Researcher: The target is the flagellar secretion chaperone FliS from Psychromonas: MRRSLQQYKNSSMNNIEQADPHTLVSLIMQHIQGNLAGAKGAIERKEIENRNTMLTRVIGLIGELQNSLDMEKGGEISTNLYDLYAYMIRRVNQATRHNDAEPLTEVLKLITEIKSGWDGIPLDIRQQYNR

The starting binder is an antibody Fv: VH: EVQLQQSGPELVKPGASVKISCKASGYTFRGYVMNWVKQSPEKSLEWIGEMDPLTGIATYNQNFKAKATLTVDQSSSTAYMQLKSLTSEDSAVYYCARTMSYIYNIINLGFDVWGTGTTVTVSS VL: DIQMTQSPASLSASVGATVTITCRTSENINGYLAWYQQRQGKSPQLLVYAADNLADGVPSRFSGSGSGTQYSLKINSLQSEDVARYYCQHTLFTPWTFGGGTQLEIK

This is the structural model for those sequences.
């Protein structure tokens, strides 16, 4: 189990979990980008277990983005993103099936475009969401 | 119960084309990759290619790129394989087969469900 | 392409015997190997996946083993219903190549 909350609070310089939700999502997307890049290298070198480790992380992180969608309030936008994330996960699976970096290049382009739109949200809107 | 029901036997002339169907039931069709396999009269097995119904993307064995075209109809949960320019060497039993996999697992575990088989006979 | 060399090509054994079919691969497949059984006139059925995991409903007299480039299917206490053709297949990445098959008969 976790350490007592008192010990955790006494380590205030390590209290990074107070990052706003917008920043946390951006960090998830950054981790997806990094693991996709690493996995492309592993494919070239035929490092099968390293490839699998990194792409399992990618699938899990995309799954977290998918689970964060508000399908009730988001309407068509949330449905389109849900479907796009499902497509991306399937393309990651195709990369492993074929030991082929091309699907990962596609997913990297897609997540980069999604992240660009996410990071472009004005600060005042971000602070309203963060409350 | 998971089933893959294939279309019936085909007797065709050289140079013709044939389209084989594989109707899936008992599972979520777009959740699994569909494969096609040739079994020669000598009983050798060759993987022809696969179709991912979610993405619509097919991948082929290089040996079959000029021979086979894979498609799906999601509304009827049916996969299709068209074989063109048939010769006597194309006489075989053709199977569809589902890959055993799921969204959060990238490990390919083989083909857990096979279709009923379609015999194609190319007569001289 | 990963070449799969299956042996023996045919095998005859008595009911109750223990038999072993081998599959050698041209490169390390990291345990990503499946075994199939095909009875006369029927579709193949999955027996073993990931080298040593039995598929649902497969009798415990079947077992798979191996690593790297060498894998085996073992059938203990051979039964008459085990008359079939057996195939290995690697599942590392495409193309999914198969072994040449092993025909098992009861003598």
């Amino acid at each position: 189990m976790r350490r007592s909350l008192q010990q955790y609070k006494n380590s205030s310089m390590n209290n990074i979990e107070q990052a706003d939700p917008h920043t946390l999502v951006s960090l998830i997307m950054q981790h997806i980008q990094g693991n996709l890049a690493g996995a492309k290298g592993a494919i070239e070198r035929k490092e099968i277990e390293n490839r699998n480790t990194m792409l399992t992380r990618v699938i899990g992180l995309i799954g977290e983005l998918q689970n964060s969608l508000d399908m009730e309030k988001g309407g068509e936008i949330s449905t389109n993103l849900y479907d796009l994330y499902a497509y991306m996960i399937r393309r990651v699976n195709q990369a492993t099936r074929h030991n082929d970096a091309e699907p990962l290049t596609e997913v990297l382009k897609l997540i980069t475009e999604i992240k660009s739109g996410w990071d472009g949200i004005p600060l005042d809107i971000r602070q309203q969401y963060n409350r | 119960e998971v089933q893959l029901q294939q279309s019936g036997p085909e007797l065709v002339k050289p140079g013709a084309s044939v389209k084989i169907s594989c109707k899936a039931s008992g599972y979520t069709f777009r959740g699994y990759v569909m494969n096609w396999v040739k079994q020669s009269p000598e009983k050798s097995l060759e993987w022809i290619g696969e179709m991912d119904p979610l993405t619509g993307i097919a991948t082929y064995n290089q040996n079959f790129k000029a021979k086979a075209t894979l498609t799906v109809d999601q509304s009827s949960s049916t996969a299709y394989m068209q074989l063109k320019s048939l010769t006597s060497e194309d006489s075989a039993v053709y199977y569809c087969a589902r890959t055993m996999s799921y969204i959060y697992n990238i490990i390919n575990l083989g083909f857990d469900v096979w279709g009923t088989g379609t015999t194609v006979t190319v007569s001289s | 392409d990963i070449q799969m060399t299956q042996s023996p090509a045919s095998l005859s054994a008595s009911v109750g015997a223990t038999v072993t079919i081998t599959c050698r691969t041209s490169e390390n497949i990291n345990g990503y190997l499946a075994w199939y059984q095909q009875r006369q006139g029927k579709s193949p059925q999955l027996l073993v996946y990931a080298a040593d995991n039995l598929a649902d409903g497969v009798p415990s007299r079947f077992s798979g083993s191996g690593s790297g480039t060498q894998y085996s299917l073992k059938i203990n206490s051979l039964q008459s219903e085990d008359v079939a053709r057996y195939y290995c297949q690697h599942t590392l990445f495409t193309p999914w190549t198969f072994g040449g098959g092993t025909q098992l008969e009861i003598k």

Where does it sit?

Modeller: On a mostly helical surface that includes Ile48, Leu55, Ile59 and a basic stretch with Arg90, Arg91, Arg97 and His98. Binder residues carry H: or L: for the heavy or light chain, numbered sequentially along each; target residues have no prefix. However believable, all structures and binding effects here are computed, not measured. Each mutant is compared with the parent, the best design so far.

Researcher: What about L:asparagine 30 to isoleucine, L:threonine 94 to aspartate and L:tryptophan 96 to leucine? The asparagine grazes Ile48 and Glu49, the threonine hydrogen-bonds to His98 and the Arg97 backbone, and the tryptophan lies against Arg97.

Modeller: This mutant is predicted to bind far more weakly, with no reliable placement. Disturbing the grip around Arg97 may be responsible, but the replacements cannot be judged separately.

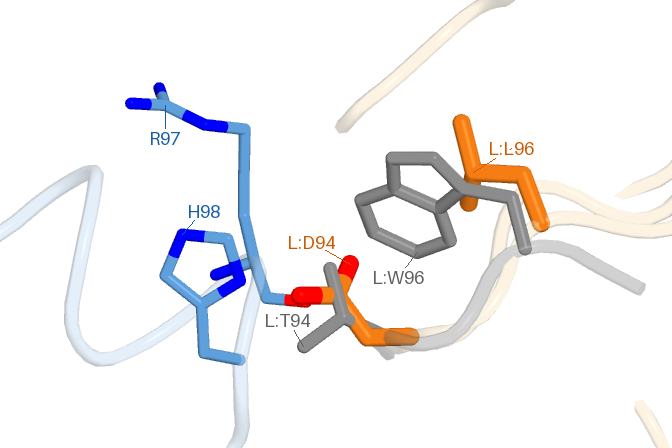
L:threonine 94 to aspartate and L:tryptophan 96 to leucine near Arg97 and His98, with old side chains gray, new ones orange and target residues blue. Here and below, any dashes link polar atoms that lie close in one sampled model; a bond that most other predictions lack is treated as absent in the text.

Researcher: H:aspartate 52 to asparagine, where the aspartate forms a salt bridge with Arg90?

Modeller: It is predicted to be very damaging, leaving the binding position uncertain. Asparagine keeps the shape without the charge, so the charge probably matters.

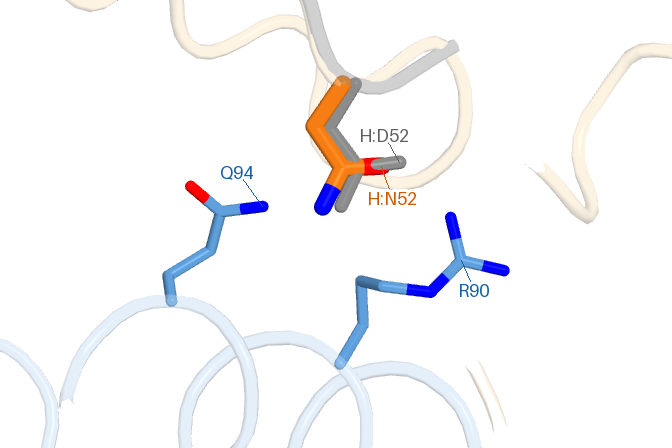
H:aspartate 52 to asparagine, overlaid on the parent's pose, with Arg90 and Gln94.

Researcher: L:Phe93 rests against Ile48, His98 and Asn99. What does L:phenylalanine 93 to leucine do?

Modeller: It ranks much worse, and no dependable complex emerges. This particular parent may rely on the ring's broad contact.

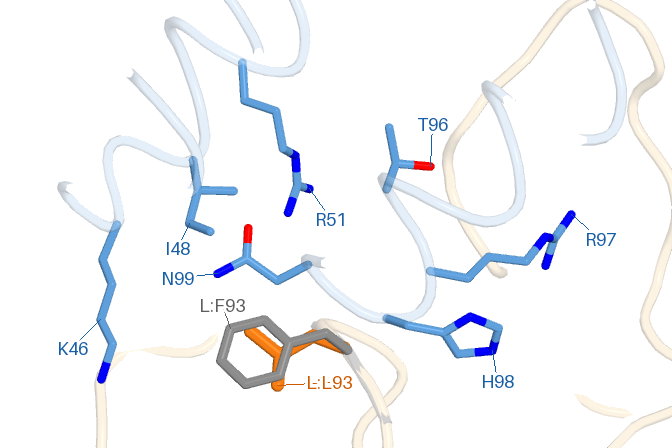
L:phenylalanine 93 to leucine among Ile48, His98 and Asn99.

Researcher: And H:glutamate 50 to tyrosine? The glutamate touches His98 and pairs with Arg97.

Modeller: That is predicted to weaken binding greatly, with no trustworthy pose. Tyrosine presumably both forfeits the salt bridge and crowds the site.

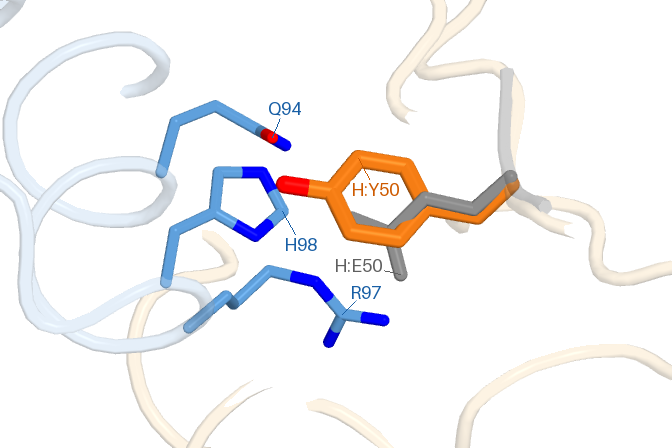
H:glutamate 50 to tyrosine, overlaid on the parent's pose, with Gln94, Arg97 and His98.

Researcher: H:Leu54 sits against Ala86 and Arg90. How does H:leucine 54 to valine fare?

Modeller: It is predicted to be very harmful, and the binder finds no clear position. Valine may be too short to fill that space.

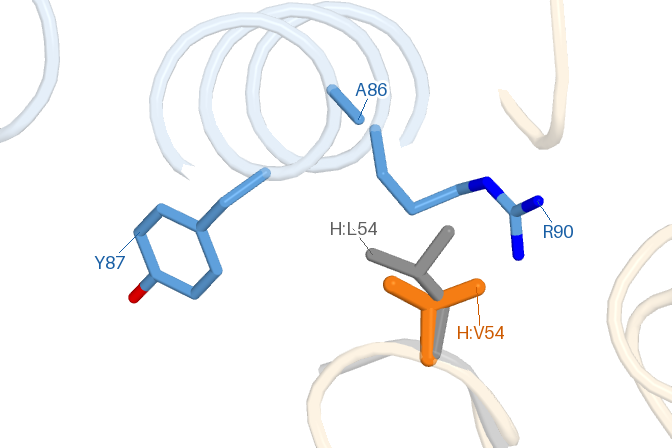
H:leucine 54 to valine, overlaid on the parent's pose, with Ala86, Tyr87 and Arg90.

Researcher: Against the same residues, what about H:leucine 54 to phenylalanine?

Modeller: This mutant ranks far worse and also lacks a convincing pose. With smaller and larger side chains both losing, leucine's shape seems to matter more than hydrophobicity alone.

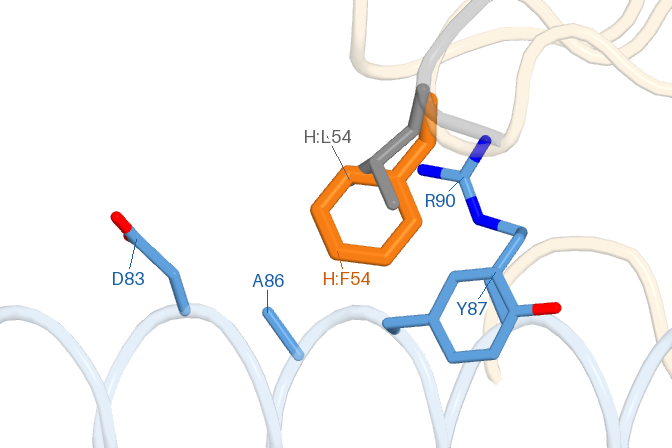
H:leucine 54 to phenylalanine, overlaid on the parent's pose, with Ala86, Tyr87 and Arg90.

Researcher: Back at the salt bridge with Arg90, H:aspartate 52 to serine?

Modeller: It is predicted to bind much more weakly, without a settled placement. Like asparagine, serine is polar but neutral, which again suggests that Arg90 needs a charged partner. The starting design remains the parent.

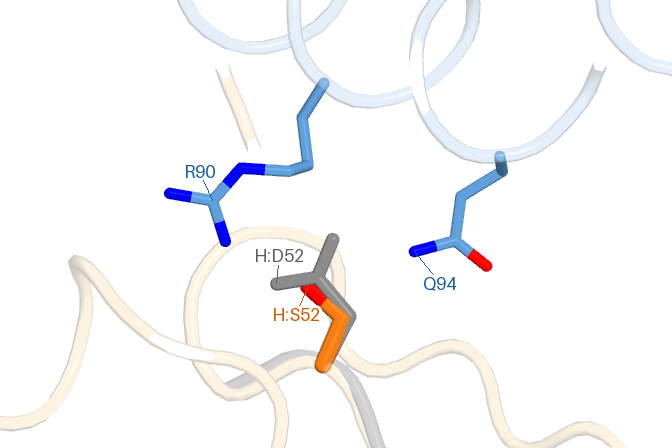
H:aspartate 52 to serine, overlaid on the parent's pose, with Arg90 and Gln94.

Researcher: L:Tyr32 hydrogen-bonds to Asn52. What happens with L:tyrosine 32 to lysine?

Modeller: It is predicted to strengthen binding and becomes the parent. The lysine forms a salt bridge with Glu49, an acidic spot beside a largely basic site. That may outweigh the losses: H:Thr59 gives up its hydrogen bond to His98, and H:Thr99 lets go of Arg97.

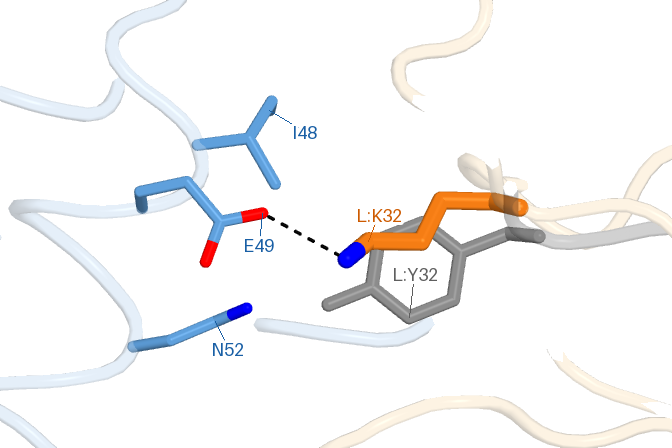
L:tyrosine 32 to lysine near Ile48, Glu49 and Asn52.

Researcher: H:Thr99 now has no consistent target contact. What about H:threonine 99 to leucine?

Modeller: The replacement is predicted to be advantageous and is carried forward. Leucine lies against Arg97, probably because its longer nonpolar side chain suits arginine's hydrocarbon stem. H:Thr59 regains its bond to His98 and H:Ile107 meets Asn52, although H:Val33 and H:Glu50 stop packing against Arg97 and H:Ile106 loses its backbone bond to Thr96.

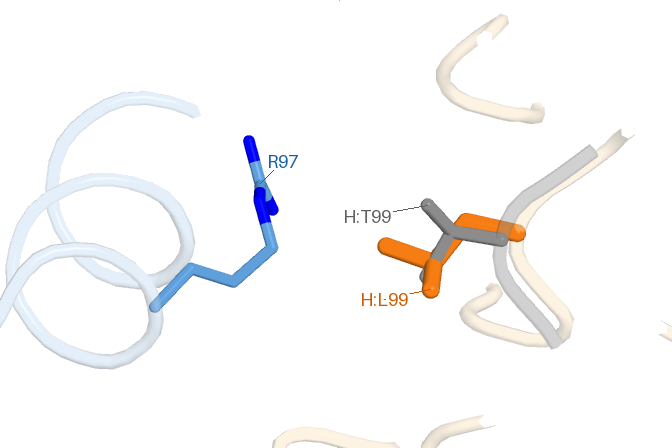
H:threonine 99 to leucine beside Arg97.

Researcher: Consider H:isoleucine 57 to glutamate, L:phenylalanine 93 to glutamate and L:tryptophan 96 to glutamate. The old residues touch, respectively, Arg91, Ile48 with Asn99, and Arg97.

Modeller: Together they rank far worse, so the parent stays. H:Glu57 and L:Glu96 form salt bridges with Arg91 and Arg97, but L:Glu93 only brushes the target. The binder shifts, pulling H:Leu54 off Ala86 and H:Thr55 off Tyr87 and Arg90. The added charge pairs apparently cannot repay the lost packing, though no single replacement can be blamed.

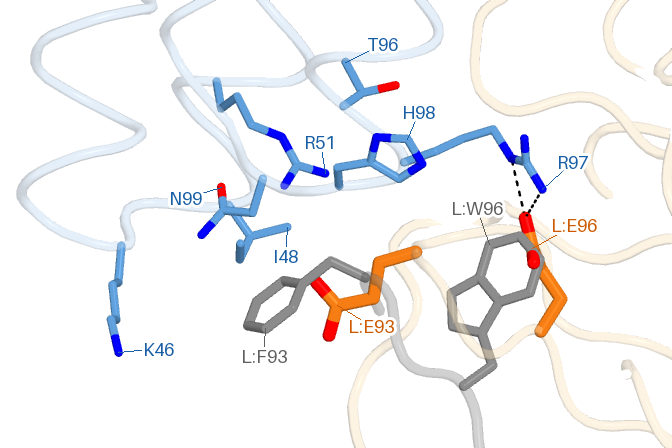
L:phenylalanine 93 to glutamate and L:tryptophan 96 to glutamate near Ile48, Arg97 and Asn99.

Researcher: How about H:leucine 54 to isoleucine, L:leucine 92 to phenylalanine and L:phenylalanine 93 to aspartate? H:Leu54 contacts Ala86 and Arg90, both light-chain residues contact Ile48, and L:Phe93 also reaches Asn99.

Modeller: The combination is predicted to be very damaging and is dropped. L:Phe92 still meets Ile48, but H:Ile54 loses Ala86, L:Asp93 merely skims the surface, and H:Thr59 loses its bond to His98. The earlier results at H:54 make isoleucine a suspect, without isolating it.

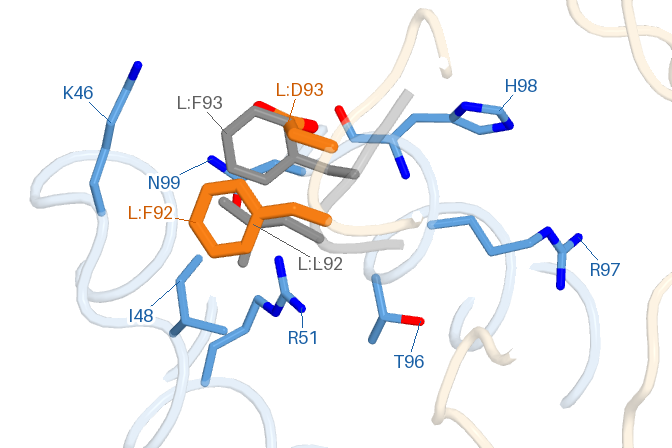
L:phenylalanine 93 to aspartate and L:leucine 92 to phenylalanine near Ile48, His98 and Asn99.

Researcher: Take H:threonine 59 to valine, H:serine 101 to aspartate and L:threonine 94 to serine. H:Thr59 hydrogen-bonds to Gln94 and His98, H:Ser101 has no lasting contact, and L:Thr94 bonds to His98 and the Arg97 backbone.

Modeller: This mutant is predicted to bind more tightly and becomes the parent. H:Val59 packs against Gln94 and His98, L:Ser94 preserves the threonine's contacts, and H:Asp101 stays clear of the target. Arg90 gains a hydrogen bond from the H:Gly31 backbone and closer contact with H:Asp52. A snugger fit there may explain the gain, but the credit belongs to the set.

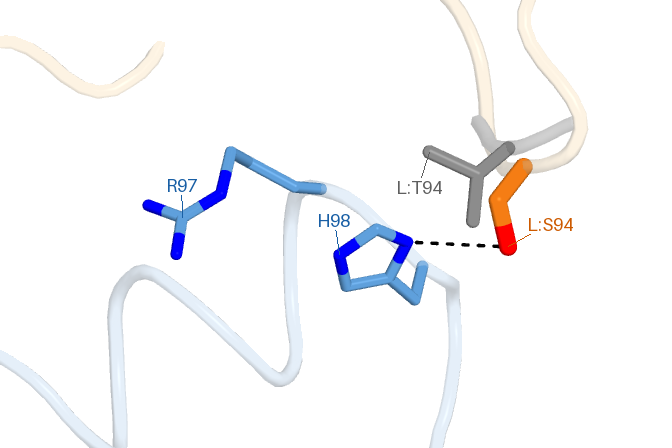
L:threonine 94 to serine beside Arg97 and His98.

Researcher: What about L:phenylalanine 93 to aspartate alone? The ring still touches Ile48 and Asn99.

Modeller: It is predicted to be tolerated, with no gain, so the parent stays. Aspartate keeps Asn99 but loses Ile48, while the new Arg90 contacts and the L:Ser94 backbone bond disappear. The contacts do not explain why this costs so little.

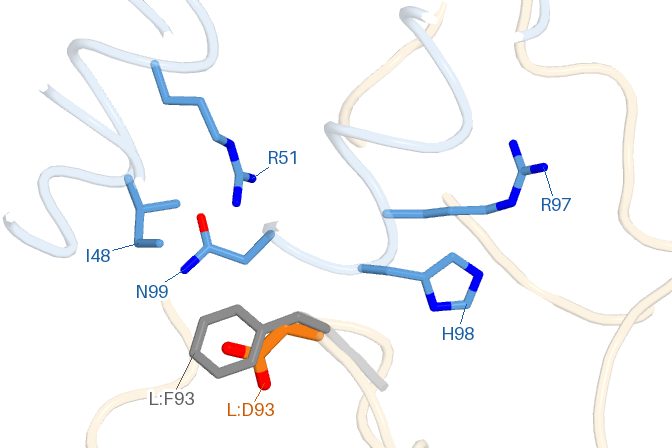
L:phenylalanine 93 to aspartate near Ile48, Arg97 and Asn99.

Researcher: And H:isoleucine 57 to methionine, H:isoleucine 106 to asparagine and L:phenylalanine 93 to leucine? H:Ile57 touches Arg91; H:Ile106 covers Leu55, Ile59, Asn93 and Thr96; L:Phe93 meets Ile48 and Asn99.

Modeller: They rank about level with the parent, which is kept. H:Met57 retains Arg91, H:Asn106 only Thr96, and L:Leu93 only Asn99; L:Ser94 loses its backbone bond. Leucine at L:93 was predicted to be very harmful in the starting design, so the improved interface may be more forgiving, or the accompanying replacements may compensate.

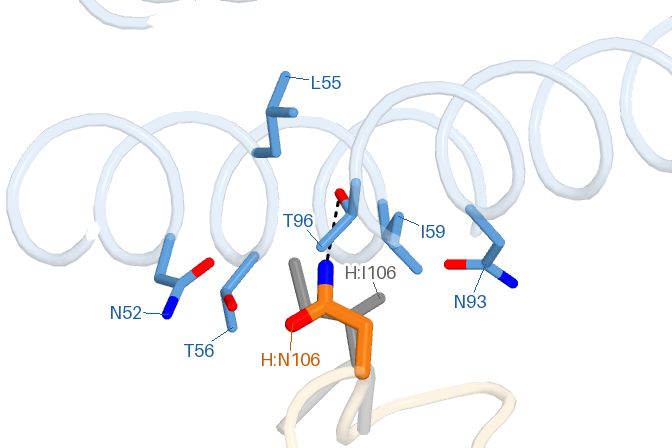
H:isoleucine 106 to asparagine near Leu55, Ile59, Asn93 and Thr96.

Researcher: With the ring against Ile48 and Asn99, what does L:phenylalanine 93 to threonine do?

Modeller: It is predicted to be harmless but no better, and is not kept. Threonine hydrogen-bonds to the Arg97 backbone and L:Trp96 gains contact with His98, perhaps offsetting the lost ring.

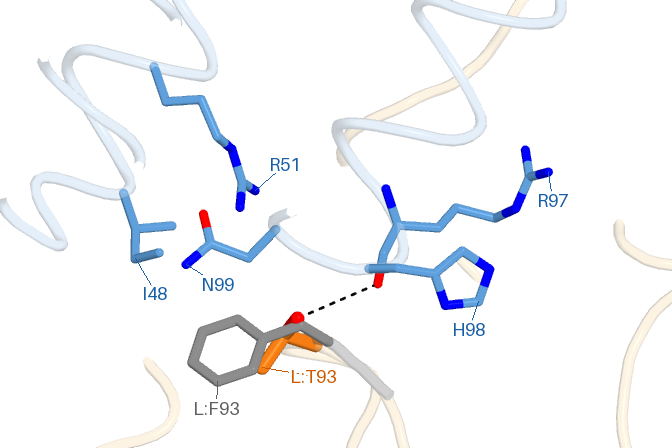
L:phenylalanine 93 to threonine near Ile48, Arg97 and Asn99.

Researcher: Which design is best overall?

Modeller: The one carrying L:Lys32, H:Leu99, H:Val59, H:Asp101 and L:Ser94. It is predicted to bind far more tightly than the start, with a confidently modelled interface: VH: EVQLQQSGPELVKPGASVKISCKASGYTFRGYVMNWVKQSPEKSLEWIGEMDPLTGIAVYNQNFKAKATLTVDQSSSTAYMQLKSLTSEDSAVYYCARLMDYIYNIINLGFDVWGTGTTVTVSS VL: DIQMTQSPASLSASVGATVTITCRTSENINGKLAWYQQRQGKSPQLLVYAADNLADGVPSRFSGSGSGTQYSLKINSLQSEDVARYYCQHTLFSPWTFGGGTQLEIK

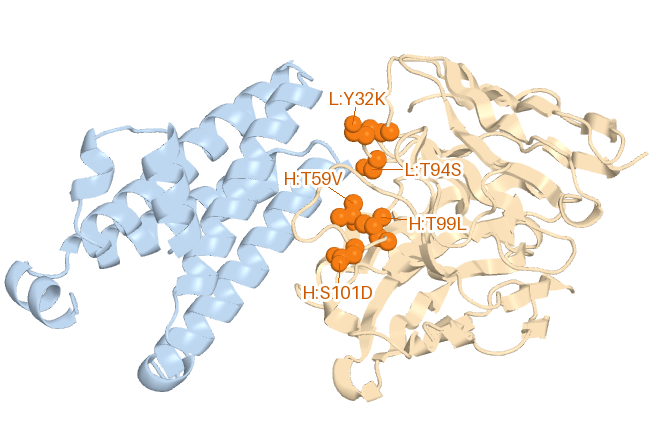
The whole final complex, with the target pale blue, the binder pale orange and side chains that differ from the start as orange spheres.

Researcher: What does this target want from a binder?

Modeller: The predictions favor holding Arg90 and Arg97 with both charge and packing. Arg90 suits aspartate at H:52 and leucine at H:54. Arg97 suits glutamate at H:50, with H:Leu99 and L:Trp96 alongside. A small hydroxyl side chain at L:94 serves His98, and valine fits at H:59, though neither was tested alone. Lysine is favored at L:32, although its Glu49 salt bridge is not evident in the final model. L:93 accepts varied side chains in the improved design, and the hydrophobic contact of H:Ile106 appears less essential.

The predictions argue against neutralizing H:Asp52, putting tyrosine at H:50, reshaping H:Leu54, or trading several packing residues for acids merely because the site is basic.